# Supplementary Note: A Three-Helix Minibinder on a Family 1 Glycosyltransferase

## The covered surface

The binder covered a largely helical face of the target, where greasy side chains formed a broad nonpolar patch and several lysines and arginines stood around it. The target was a bacterial glycosyltransferase family 1 protein, a member of a large class of enzymes that transfer sugars from activated donors. The binder was a minibinder of 78 residues with three helices. Every structure described here was a computer model, and every effect on binding was predicted by scoring such modelled interfaces; none was measured.

Target sequence: MTKKILFVINVDWFFISHRLPIAIEAMKKGYEVNLACSITDKKEYLESLGIIVHPLKLSRSGTSILSEISIFIKIYKLLKDLSSDITHFVTIKPVLYGGIVSRFLNLNKKVFSISGLGFIFINQGLKASLVRSVVKLMYKVALKGKNSHVIVQNPDDKKIVNSLVKQPISLIRGSGVDLNKYKYKGENNTEDIKISMACRLLKDKGVFEYIEAAKIIKQKLPNVNFELFGDIDIHNPASLTPTDIENIKSDGFVKVYGFINNISEVFSESNIVVLPSYREGLPKVLIEAAACGRAVVTTDVTGCRDAIEPNKTGLLCKVKDAKSLAENIEKLIKDKELRNSMGKEGRLLAQKEFDINIVVKKHFEIYEGK

Starting binder sequence: MSSKELIKKLMKLIKIVTEIEKDNSDSDSYDDDGYSDILSSVRSFLMMLIIILANADKGNIGDPDVREIIKDLSEVLR

Modelled complex:
């Protein structure tokens, strides 16, 4: 009997960007690979690789309660009918819905990848506290079942999960980086320093702090170039608006580019990479910058701090503090030897911790372990 | 706590979640796609529990895991 693995995940493009190497290794090991997710335009591509795709429309915020209940029923039926040897739940709704319904099934190995839990403890107030308690209960129910193994991306989330359940927990720092695609290159010796930020253009990525930091620095150092890469997401309430983008462009402190396919070329041409996010699980762009050997400035928050070795591969600034961000960027602008040393240490960190081959190997130790 | 009392509290909590979701969508200072997924997940979980409670034979819930969930939720709502 061919062994089966099922991935339950939010959407097809996220599976490709974050989990595809694991699926490819599973096929090499002789697994039948199944994927349940929302479909955009990647179904035929995934099928051409040998993956069996099960469309599962995961609703967005504001959707009818009845449609949400039907998702529970659809996941239950999928899990029961497939009876996979390994079921890996990734992202918020698959983890919660899949984990909860799996309590009423007799599945073999269940693996849960936690995408970040920091938001649970950010909001204050009586209403937020009550909702937080229900969220904690839902995670406890979802993760507590037999044959469960939890994967977290940072030590803070490990502590949270340890407080909820006794099941095995593994720390895997991110989704990995392909060191052959993201190659170390020495910094260009130019007088025109380039600072780059790449993200989905969401407010909680710290885009406005980046713009304000650029304004502060360019008053002193007008020849420093600040670049911003990424797209807005109309369907996300936290996204920047088209008006925000127009204002940033007209202000002239930051050059705005859209989405870019090959971020490794951007980082190779950059001197410093910045991500001043308010929260992250483990930010992929920071491990990519490390692989390319670029010094990093990021915020001292869960996830971001865990993507660097502070004062060795990058600098930490205070969250929501454009002045703190500017000070740390300026330190790296003014000290070429420091940023080059941090870049070399970043590459070493990526080779040791973020290499996709290490991430894949750790996953199969979990899947095939007792 | 009786099943009717618990259902009433769960309905109030669903209203609270809906209010938070509405306030979050109207504010540009702090909003997150992941938080919206959490809020909708909470609402769906609570509705499923209401359906289970409303359809329980004479208020008796046979599944021990469901009974434990109901007990833990009652403690949260106390």
């Amino acid at each position: 009997m061919t062994k089966k693995i099922l991935f339950v995940i939010n959407v097809d493009w996220f599976f490709i960007s974050h989990r595809l190497p694991i699926a490819i290794e599973a096929m090499k090991k002789g697994y039948e690979v199944n994927l349940a997710c929302s479909i955009t335009d990647k179904k035929e591509y995934l099928e051409s690789l040998g993956i069996i795709v099960h469309p599962l429309k995961l609703s967005r915020s504001g959707t009818s309660i009845l449609s949400e209940i039907s998702i529970f029923i659809k996941i239950y039926k999928l899990l029961k009918d497939l009876s996979s040897d390994i079921t890996h739940f990734v992202t918020i709704k698959p983890v919660l819905y899949g984990g909860i319904v799996s309590r009423f099934l007799n599945l073999n190995k269940k693996v849960f990848s936690i995408s970040g839990l920091g938001f649970i403890f950010i909001n204050q107030g009586l209403k937020a506290s009550l909702v937080r308690s229900v969220v904690k209960l839902m995670y406890k129910v979802a993760l507590k079942g037999k044959n469960s193994h939890v994967i977290v991306q940072n030590p803070d989330d490990k502590k949270i999960v340890n407080s909820l359940v006794k099941q095995p927990i593994s720390l895997i720092r991110g989704s990995g980086v392909d060191l052959n695609k993201y190659k170390y290159k020495g910094e260009n010796n130019t007088e025109d320093i380039k600072i780059s930020m790449a993200c989905r253009l969401l407010k909680d990525k710290g885009v406005f702090e980046y713009i304000e930091a650029a304004k502060i620095i360019k008053q002193k150092l007008p020849n420093v170039n600040f670049e911003l890469f990424g797209d807005i997401d109309i369907h996300n309430p936290a996204s920047l608006t088209p008006t925000d983008i127009e204002n940033i462009k007209s202000d002239g402190f930051v050059k705005v580019y859209g989405f870019i396919n090959n971020i490794s070329e951007v980082f190779s041409e950059s001197n410093i990479v910045v991500l001043p996010s308010y929260r992250e699980g483990l930010p992929k762009v920071l491990i990519e910058a490390a692989a390319c050997g670029r010094a990093v400035v990021t915020t001292d928050v869960t996830g971001c701090r865990d993507a660097i070795e502070p004062n060795k591969t990058g600098l930490l600034c205070k969250v929501k503090d454009a002045k703190s961000l500017a000070e740390n960027i300026e330190k790296l602008i003014k000290d070429k030897e420091l940023r080059n040393s941090m870049g070399k240490e970043g590459r070493l960190l990526a080779q040791k911790e973020f290499d996709i081959n290490i991430v894949v190997k750790k996953h199969f130790e979990i899947y095939e372990g007792k | 706590m009786s099943s009717k009392e618990l259902i009433k509290k769960l309905m109030k909590l669903i209203k609270i979640v809906t209010e938070i979701e509405k306030d979050n969508s109207d504010s540009d200072s702090y909003d997150d796609d992941g938080y919206s997924d959490i809020l909708s997940s909470v609402r769906s979980f609570l509705m499923m529990l209401i359906i289970i409670l409303a359809n329980a034979d004479k208020g008796n819930i046979g599944d021990p895991d469901v009974r434990e969930i109901i007990k833990d939720l009652s403690e949260v709502l106390r």

On the target, the nonpolar patch included Ile65, Ile69, Phe72, Ile100, Leu130, Val134, Leu137 and Met138, with Phe104, Phe119 and Phe121 also within reach. Lys93, Arg103, Lys127, Lys144 and Arg279 supplied positive charge. In the starting model, binder helix 2 lay across the middle of this surface, with Phe45 on Ile100, Val134 and Met138. Helix 1 ran along Lys127 and Leu130, and helix 3 reached from Phe104 to Ser133. Each step below was compared with the incumbent, the best design so far.

## The first turns of helix 2 and the start of helix 3

The first step made two swaps in binder helix 2, Tyr35→Ile and Ser40→Gln. In the starting design, Tyr35 hydrogen-bonded to target Asn123, and Ser40 hydrogen-bonded to target Lys93. The pair was predicted to strengthen binding, and it became the new incumbent. Ile35 now packed on Phe121, while Gln40 kept the hydrogen bond to Lys93 and also lay against that residue. A likely reason is that the two side chains offered more nonpolar contact, but the swaps were made together, so neither can be given the credit.

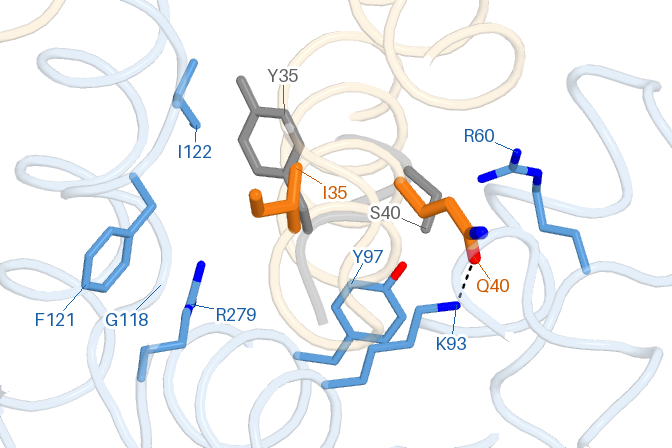
Close-up of Tyr35→Ile and Ser40→Gln, with the old side chains gray, the new ones orange and target residues, including Lys93 and Phe121, blue. Each close-up shows one of several predicted models, with close polar atoms joined by dashes; only those that persist from model to model count as bonds in the text.

The next step turned to the start of binder helix 3 with Asp65→Val. Asp65 had formed a salt bridge with target Arg103, beside Phe104. The variant ranked higher in the predictions and was carried forward as the incumbent. Val65 gave up the salt bridge and packed on both Arg103 and Phe104. Because this swap stood alone, the predicted gain belongs to it; a nonpolar side chain probably suited the aromatic neighbor better than a charged one.

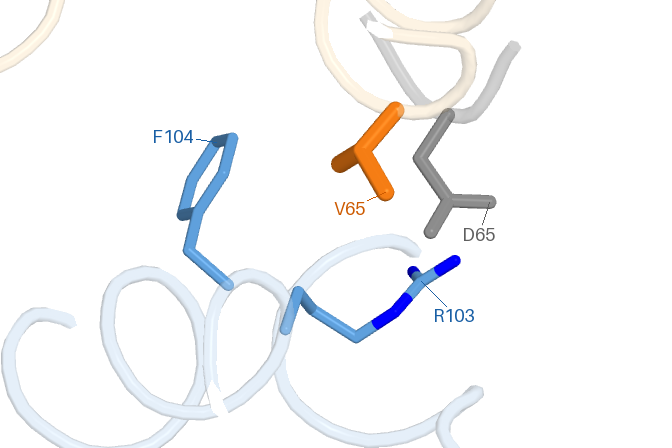
Close-up of Asp65→Val, with target residues Arg103 and Phe104.

## The middle and the beginning of helix 2

Two swaps followed at the center of binder helix 2, Ser44→Glu and Leu46→Arg. In the incumbent, Ser44 hydrogen-bonded to target Glu68 and Tyr97 and packed on Phe72 and Tyr97, whereas Leu46 made only slight contact with Val134. Computed binding went down by a large margin, and the incumbent stayed in place. The model did not settle on a trustworthy placement, so no new contacts can be read from it. One plausible reason is that both swaps put charge where it fitted poorly, Glu44 near the acidic Glu68 and Arg46 near nonpolar Val134, though their separate shares are unknown.

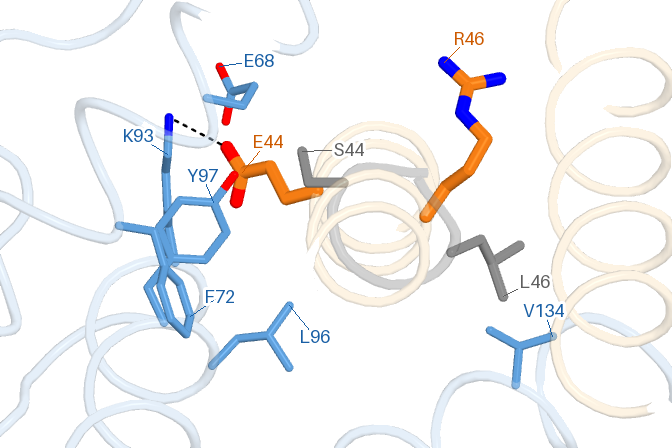
Close-up of Ser44→Glu and Leu46→Arg, with target residues including Glu68, Tyr97 and Val134.

At the beginning of the same helix, Gly34→Ala was tried. Gly34 only grazed target Ile92. Predicted binding was essentially unchanged, so the incumbent was kept. Ala34 grazed Ile92 just as lightly, which fits the small size of the added methyl group. Elsewhere the contacts shifted: Ile35 reached Phe119 and Ile38 reached Ile120, while helix 1 lost the Glu19 salt bridge with Lys127 and the packing of Ile16 on Lys127 and Ile20 on Val131.

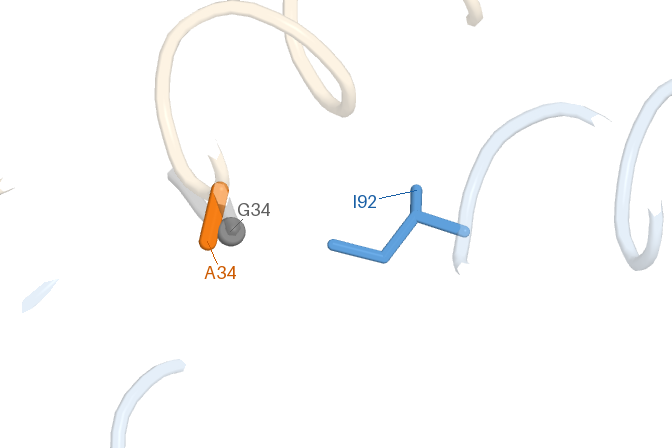
Close-up of Gly34→Ala, with target residue Ile92.

## The loop after helix 1 and the far end of helix 3

This step made one swap, Asp28→Gly, in the loop between binder helices 1 and 2. Asp28 had lain against target Lys203 in the starting model, but in the incumbent it had no lasting contact with the target. The variant was predicted to bind about as well as the incumbent, which was retained. Gly28 came only marginally close to Ala238. With so little contact before or after, the side chain at this position probably mattered little.

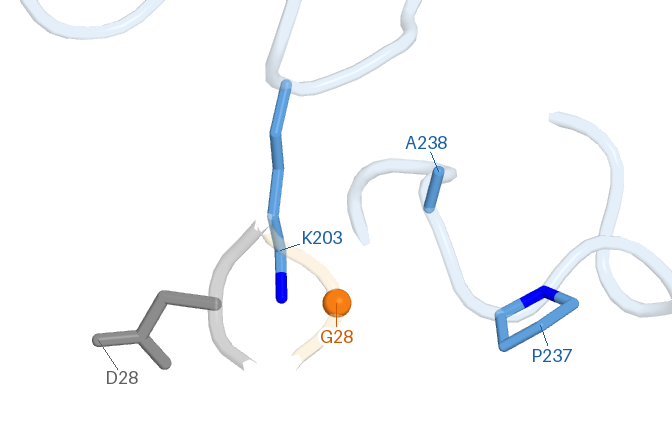
Close-up of Asp28→Gly, with the old binder laid onto the new pose and target residues Lys203, Pro237 and Ala238.

Near the far end of binder helix 3, Leu77→Lys replaced a nonpolar residue that packed on target Leu130. The swap was predicted to weaken binding, and the incumbent was not replaced. Lys77 had little more than passing contact with Leu130, and Val17 on helix 1 lost its packing on Val131. Ile35 moved from Phe121 to Phe119, and Val42 gained contact with Val134. The likeliest cause is that a charged side chain was a poor partner for leucine.

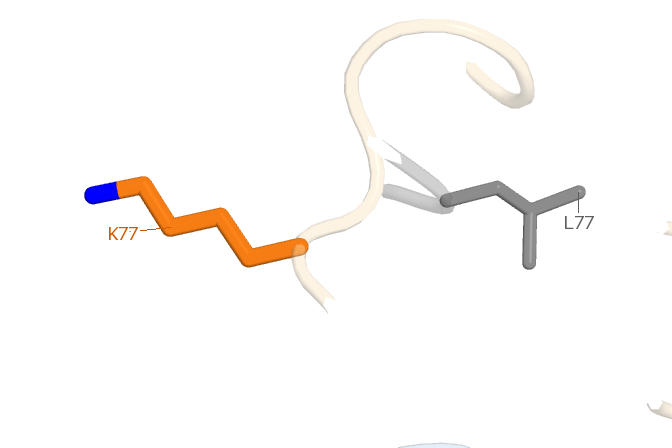
Close-up of Leu77→Lys, with the old binder laid onto the new pose.

The loop was revisited with Asp28→Gly joined to Asp31→Glu. Neither aspartate held a steady contact with the target in the incumbent. The double variant was computed to be level with the incumbent, which remained the reference. Gly28 and Glu31 had no lasting target contacts either, and the one listed change lay elsewhere, where Ile20 lost its packing on Val131. Asp31→Glu also preserved the negative charge, so a small effect was plausible.

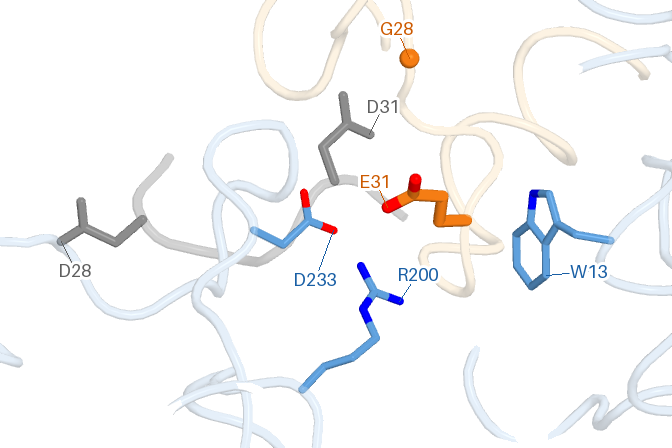
Close-up of Asp28→Gly and Asp31→Glu, with the old binder laid onto the new pose and target residues Trp13, Arg200 and Asp233.

## The aromatic center of helix 2

Here the swaps were Phe45→Trp and Leu46→Tyr, side by side in binder helix 2. Phe45 packed on target Ile100, Val134 and Met138, and Leu46 just brushed Val134. The pair was predicted to destabilize the complex, so the incumbent stood. Yet the new side chains made many contacts. Trp45 packed on Phe72, Leu96, Tyr97, Ile100, Met138 and Val141 and hydrogen-bonded to the backbone of Leu96. Tyr46 packed on Val134, Leu137 and Met138 and hydrogen-bonded to the backbone of Val134.

The whole pose moved, however. Leu13 lost Leu130 and Val17 lost Val131, while Asp23 gained a salt bridge with Lys127. The local contacts do not explain the predicted loss; the bulk of the new rings may have forced a costly shift.

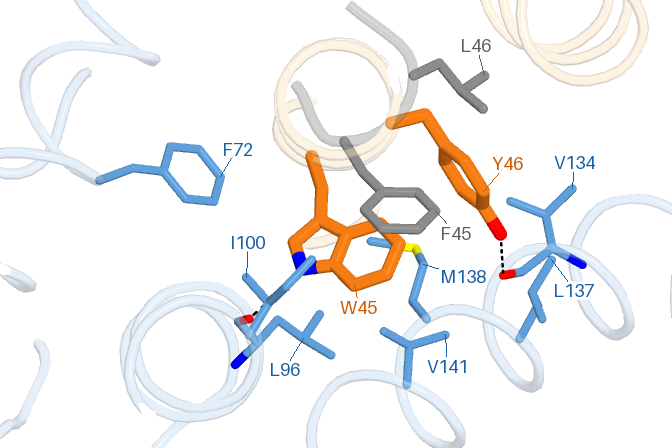
Close-up of Phe45→Trp and Leu46→Tyr, with target residues including Leu96, Ile100, Val134 and Met138.

## Helix 1 along Lys127 and Leu130

On binder helix 1, Ile16→Asp changed a nonpolar residue that packed on target Lys127. Computed binding held level, and the incumbent was unchanged. Asp16 still packed on Lys127 and added a salt bridge to it. The opposite charge may have made up for the lost nonpolar surface.

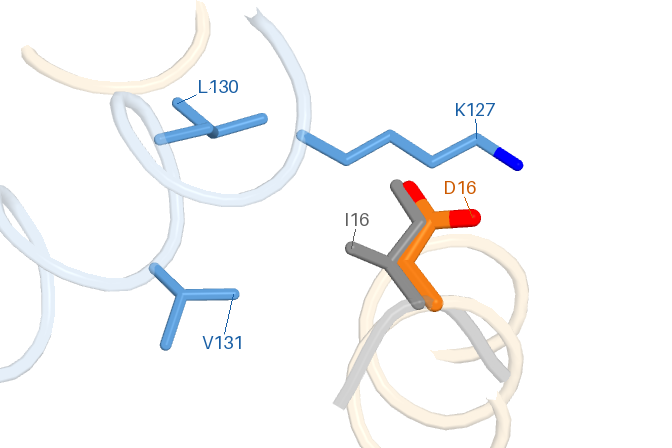
Close-up of Ile16→Asp, with target residues Lys127, Leu130 and Val131.

Toward the end of helix 1, Asp26→Asn removed a negative charge from a residue with no steady target contact. The prediction showed no meaningful change, and the incumbent carried on. Asn26 had no steady contact either, consistent with a position that lay away from the interface.

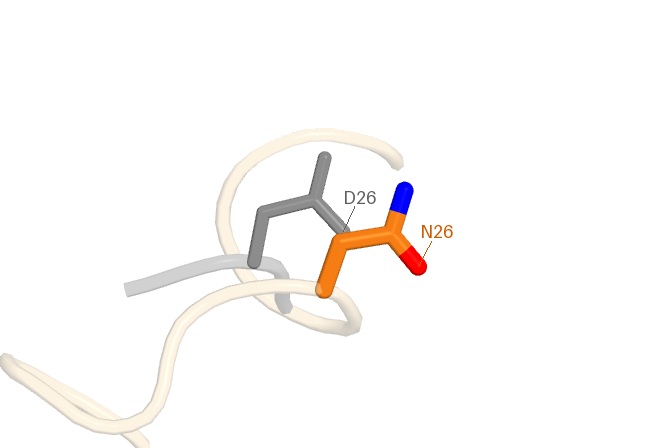
Close-up of Asp26→Asn.

Leu13→Val shortened a side chain near the start of helix 1 that packed on target Leu130. The variant ranked about even with the incumbent, which was kept. Val13 still packed on Leu130, so the nonpolar match probably survived the loss of size. Around it, Ile16 moved from Lys127 to Val131, Ile20 left Val131, and Glu19 lost its salt bridge with Lys127; Ile35 and Ile38 gained Phe119 and Ile120.

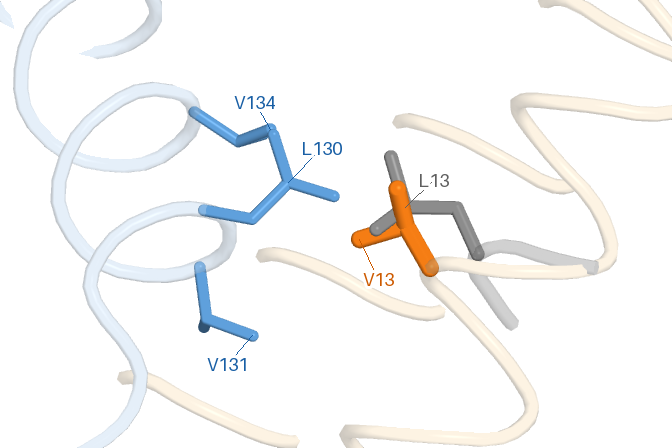
Close-up of Leu13→Val, with target residues Leu130, Val131 and Val134.

## Arg43 and the last turns of helix 3

A further step combined Asp28→Gly in the loop with Arg43→Gln in helix 2. Asp28 had no steady partner, and Arg43 sat close to target Arg60, which carries the same charge. No clear change in binding was predicted, and the incumbent kept its place. Gln43 hydrogen-bonded to Arg60 and packed on Ile65, while Gly28 just touched Pro237 and Ala238. Relief of the like charges may have been offset nearby, where Ser44 lost its hydrogen bond to Glu68 and its packing on Tyr97.

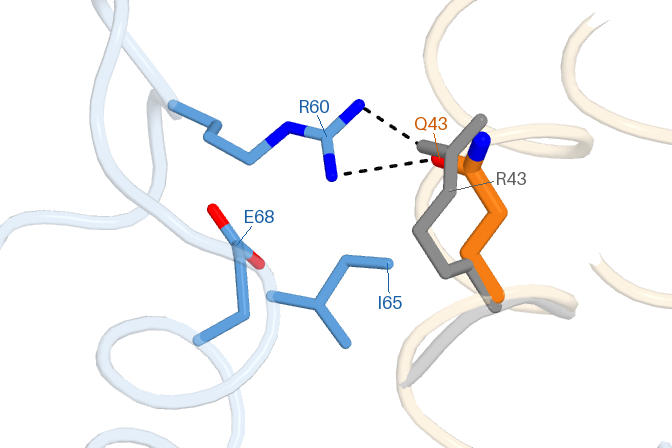
Close-up of Arg43→Gln, with target residues Arg60, Ile65 and Glu68.

Arg43→Asn was then paired with Leu77→Ile. Arg43 again faced Arg60, and Leu77 packed on Leu130. Predicted binding stayed about the same, so the incumbent was retained. Asn43 packed on Ile65, and Ile77 kept the contact with Leu130, as expected of another nonpolar side chain. The pose also shifted, costing the Asp32 salt bridge with Arg279 and the packing of Ile35 on Phe121 and Gln40 on Lys93.

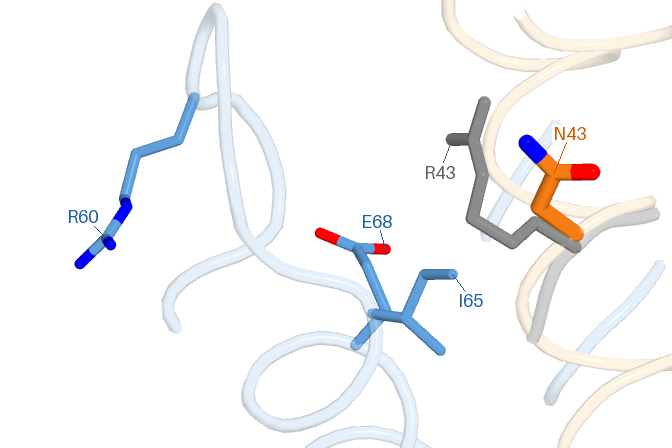
Close-up of Arg43→Asn, with target residues Arg60, Ile65 and Glu68.

Val76→Ile enlarged a helix 3 residue that packed on target Ser133. The computed result was a near tie, and the incumbent was not displaced. Ile76 held Ser133 and added contact with Leu137; the extra nonpolar surface was probably too small to matter.

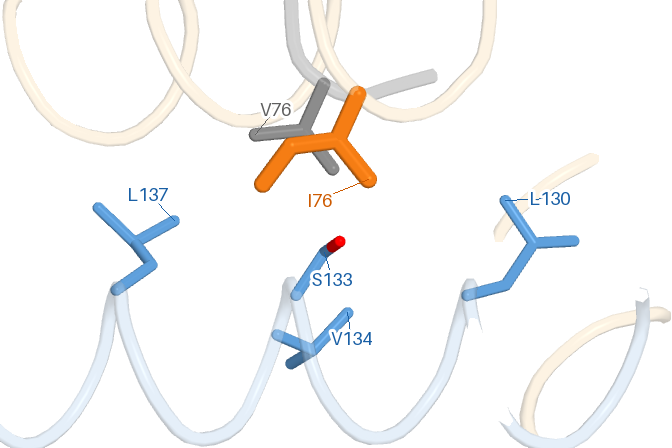
Close-up of Val76→Ile, with target residues Leu130, Ser133, Val134 and Leu137.

## The complete interface

The best design overall was the incumbent set at the second step, carrying Tyr35→Ile, Ser40→Gln and Asp65→Val. It was predicted to bind better than the starting design.

Final binder sequence: MSSKELIKKLMKLIKIVTEIEKDNSDSDSYDDDGISDILQSVRSFLMMLIIILANADKGNIGDPVVREIIKDLSEVLR

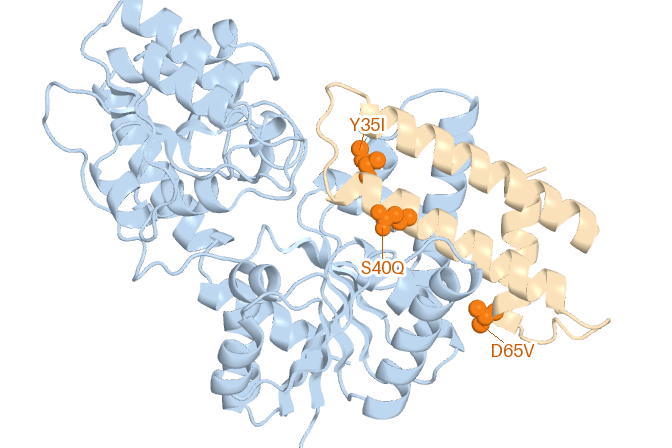
The whole final complex, with the target pale blue, the binder pale orange and the side chains that differ from the start shown as orange spheres.

## What this target wants from a binder

The predictions favor a nonpolar core with charge kept to places that have an opposite partner. In the final model, binder Phe45 sat at the center, on Ile100, Val134 and Met138. Replacing it with tryptophan alongside Leu46→Tyr was predicted to cost binding, despite added contacts, so the phenylalanine and leucine are the safer pair. Charge at positions 44 and 46 together fared far worse, though the two were never separated.

Position 65 favors valine over aspartate beside Phe104, the clearest single lesson. Isoleucine at 35 and glutamine at 40 are favored as a pair, facing Phe121 and Lys93. Position 77 needs a nonpolar side chain against Leu130: lysine was predicted to weaken binding, while isoleucine, tested with a second swap, held level.

Other positions look forgiving. Leucine or valine served at 13, valine or isoleucine at 76, and isoleucine or aspartate at 16 beside Lys127. Arginine, glutamine and asparagine ranked alike at 43, although the last two were tested only in combinations. Swaps at 26, 28 and 31, away from steady contact, changed little. Above all, the predictions advise against placing charge on the nonpolar patch, and against judging a bulky aromatic by its contact list alone.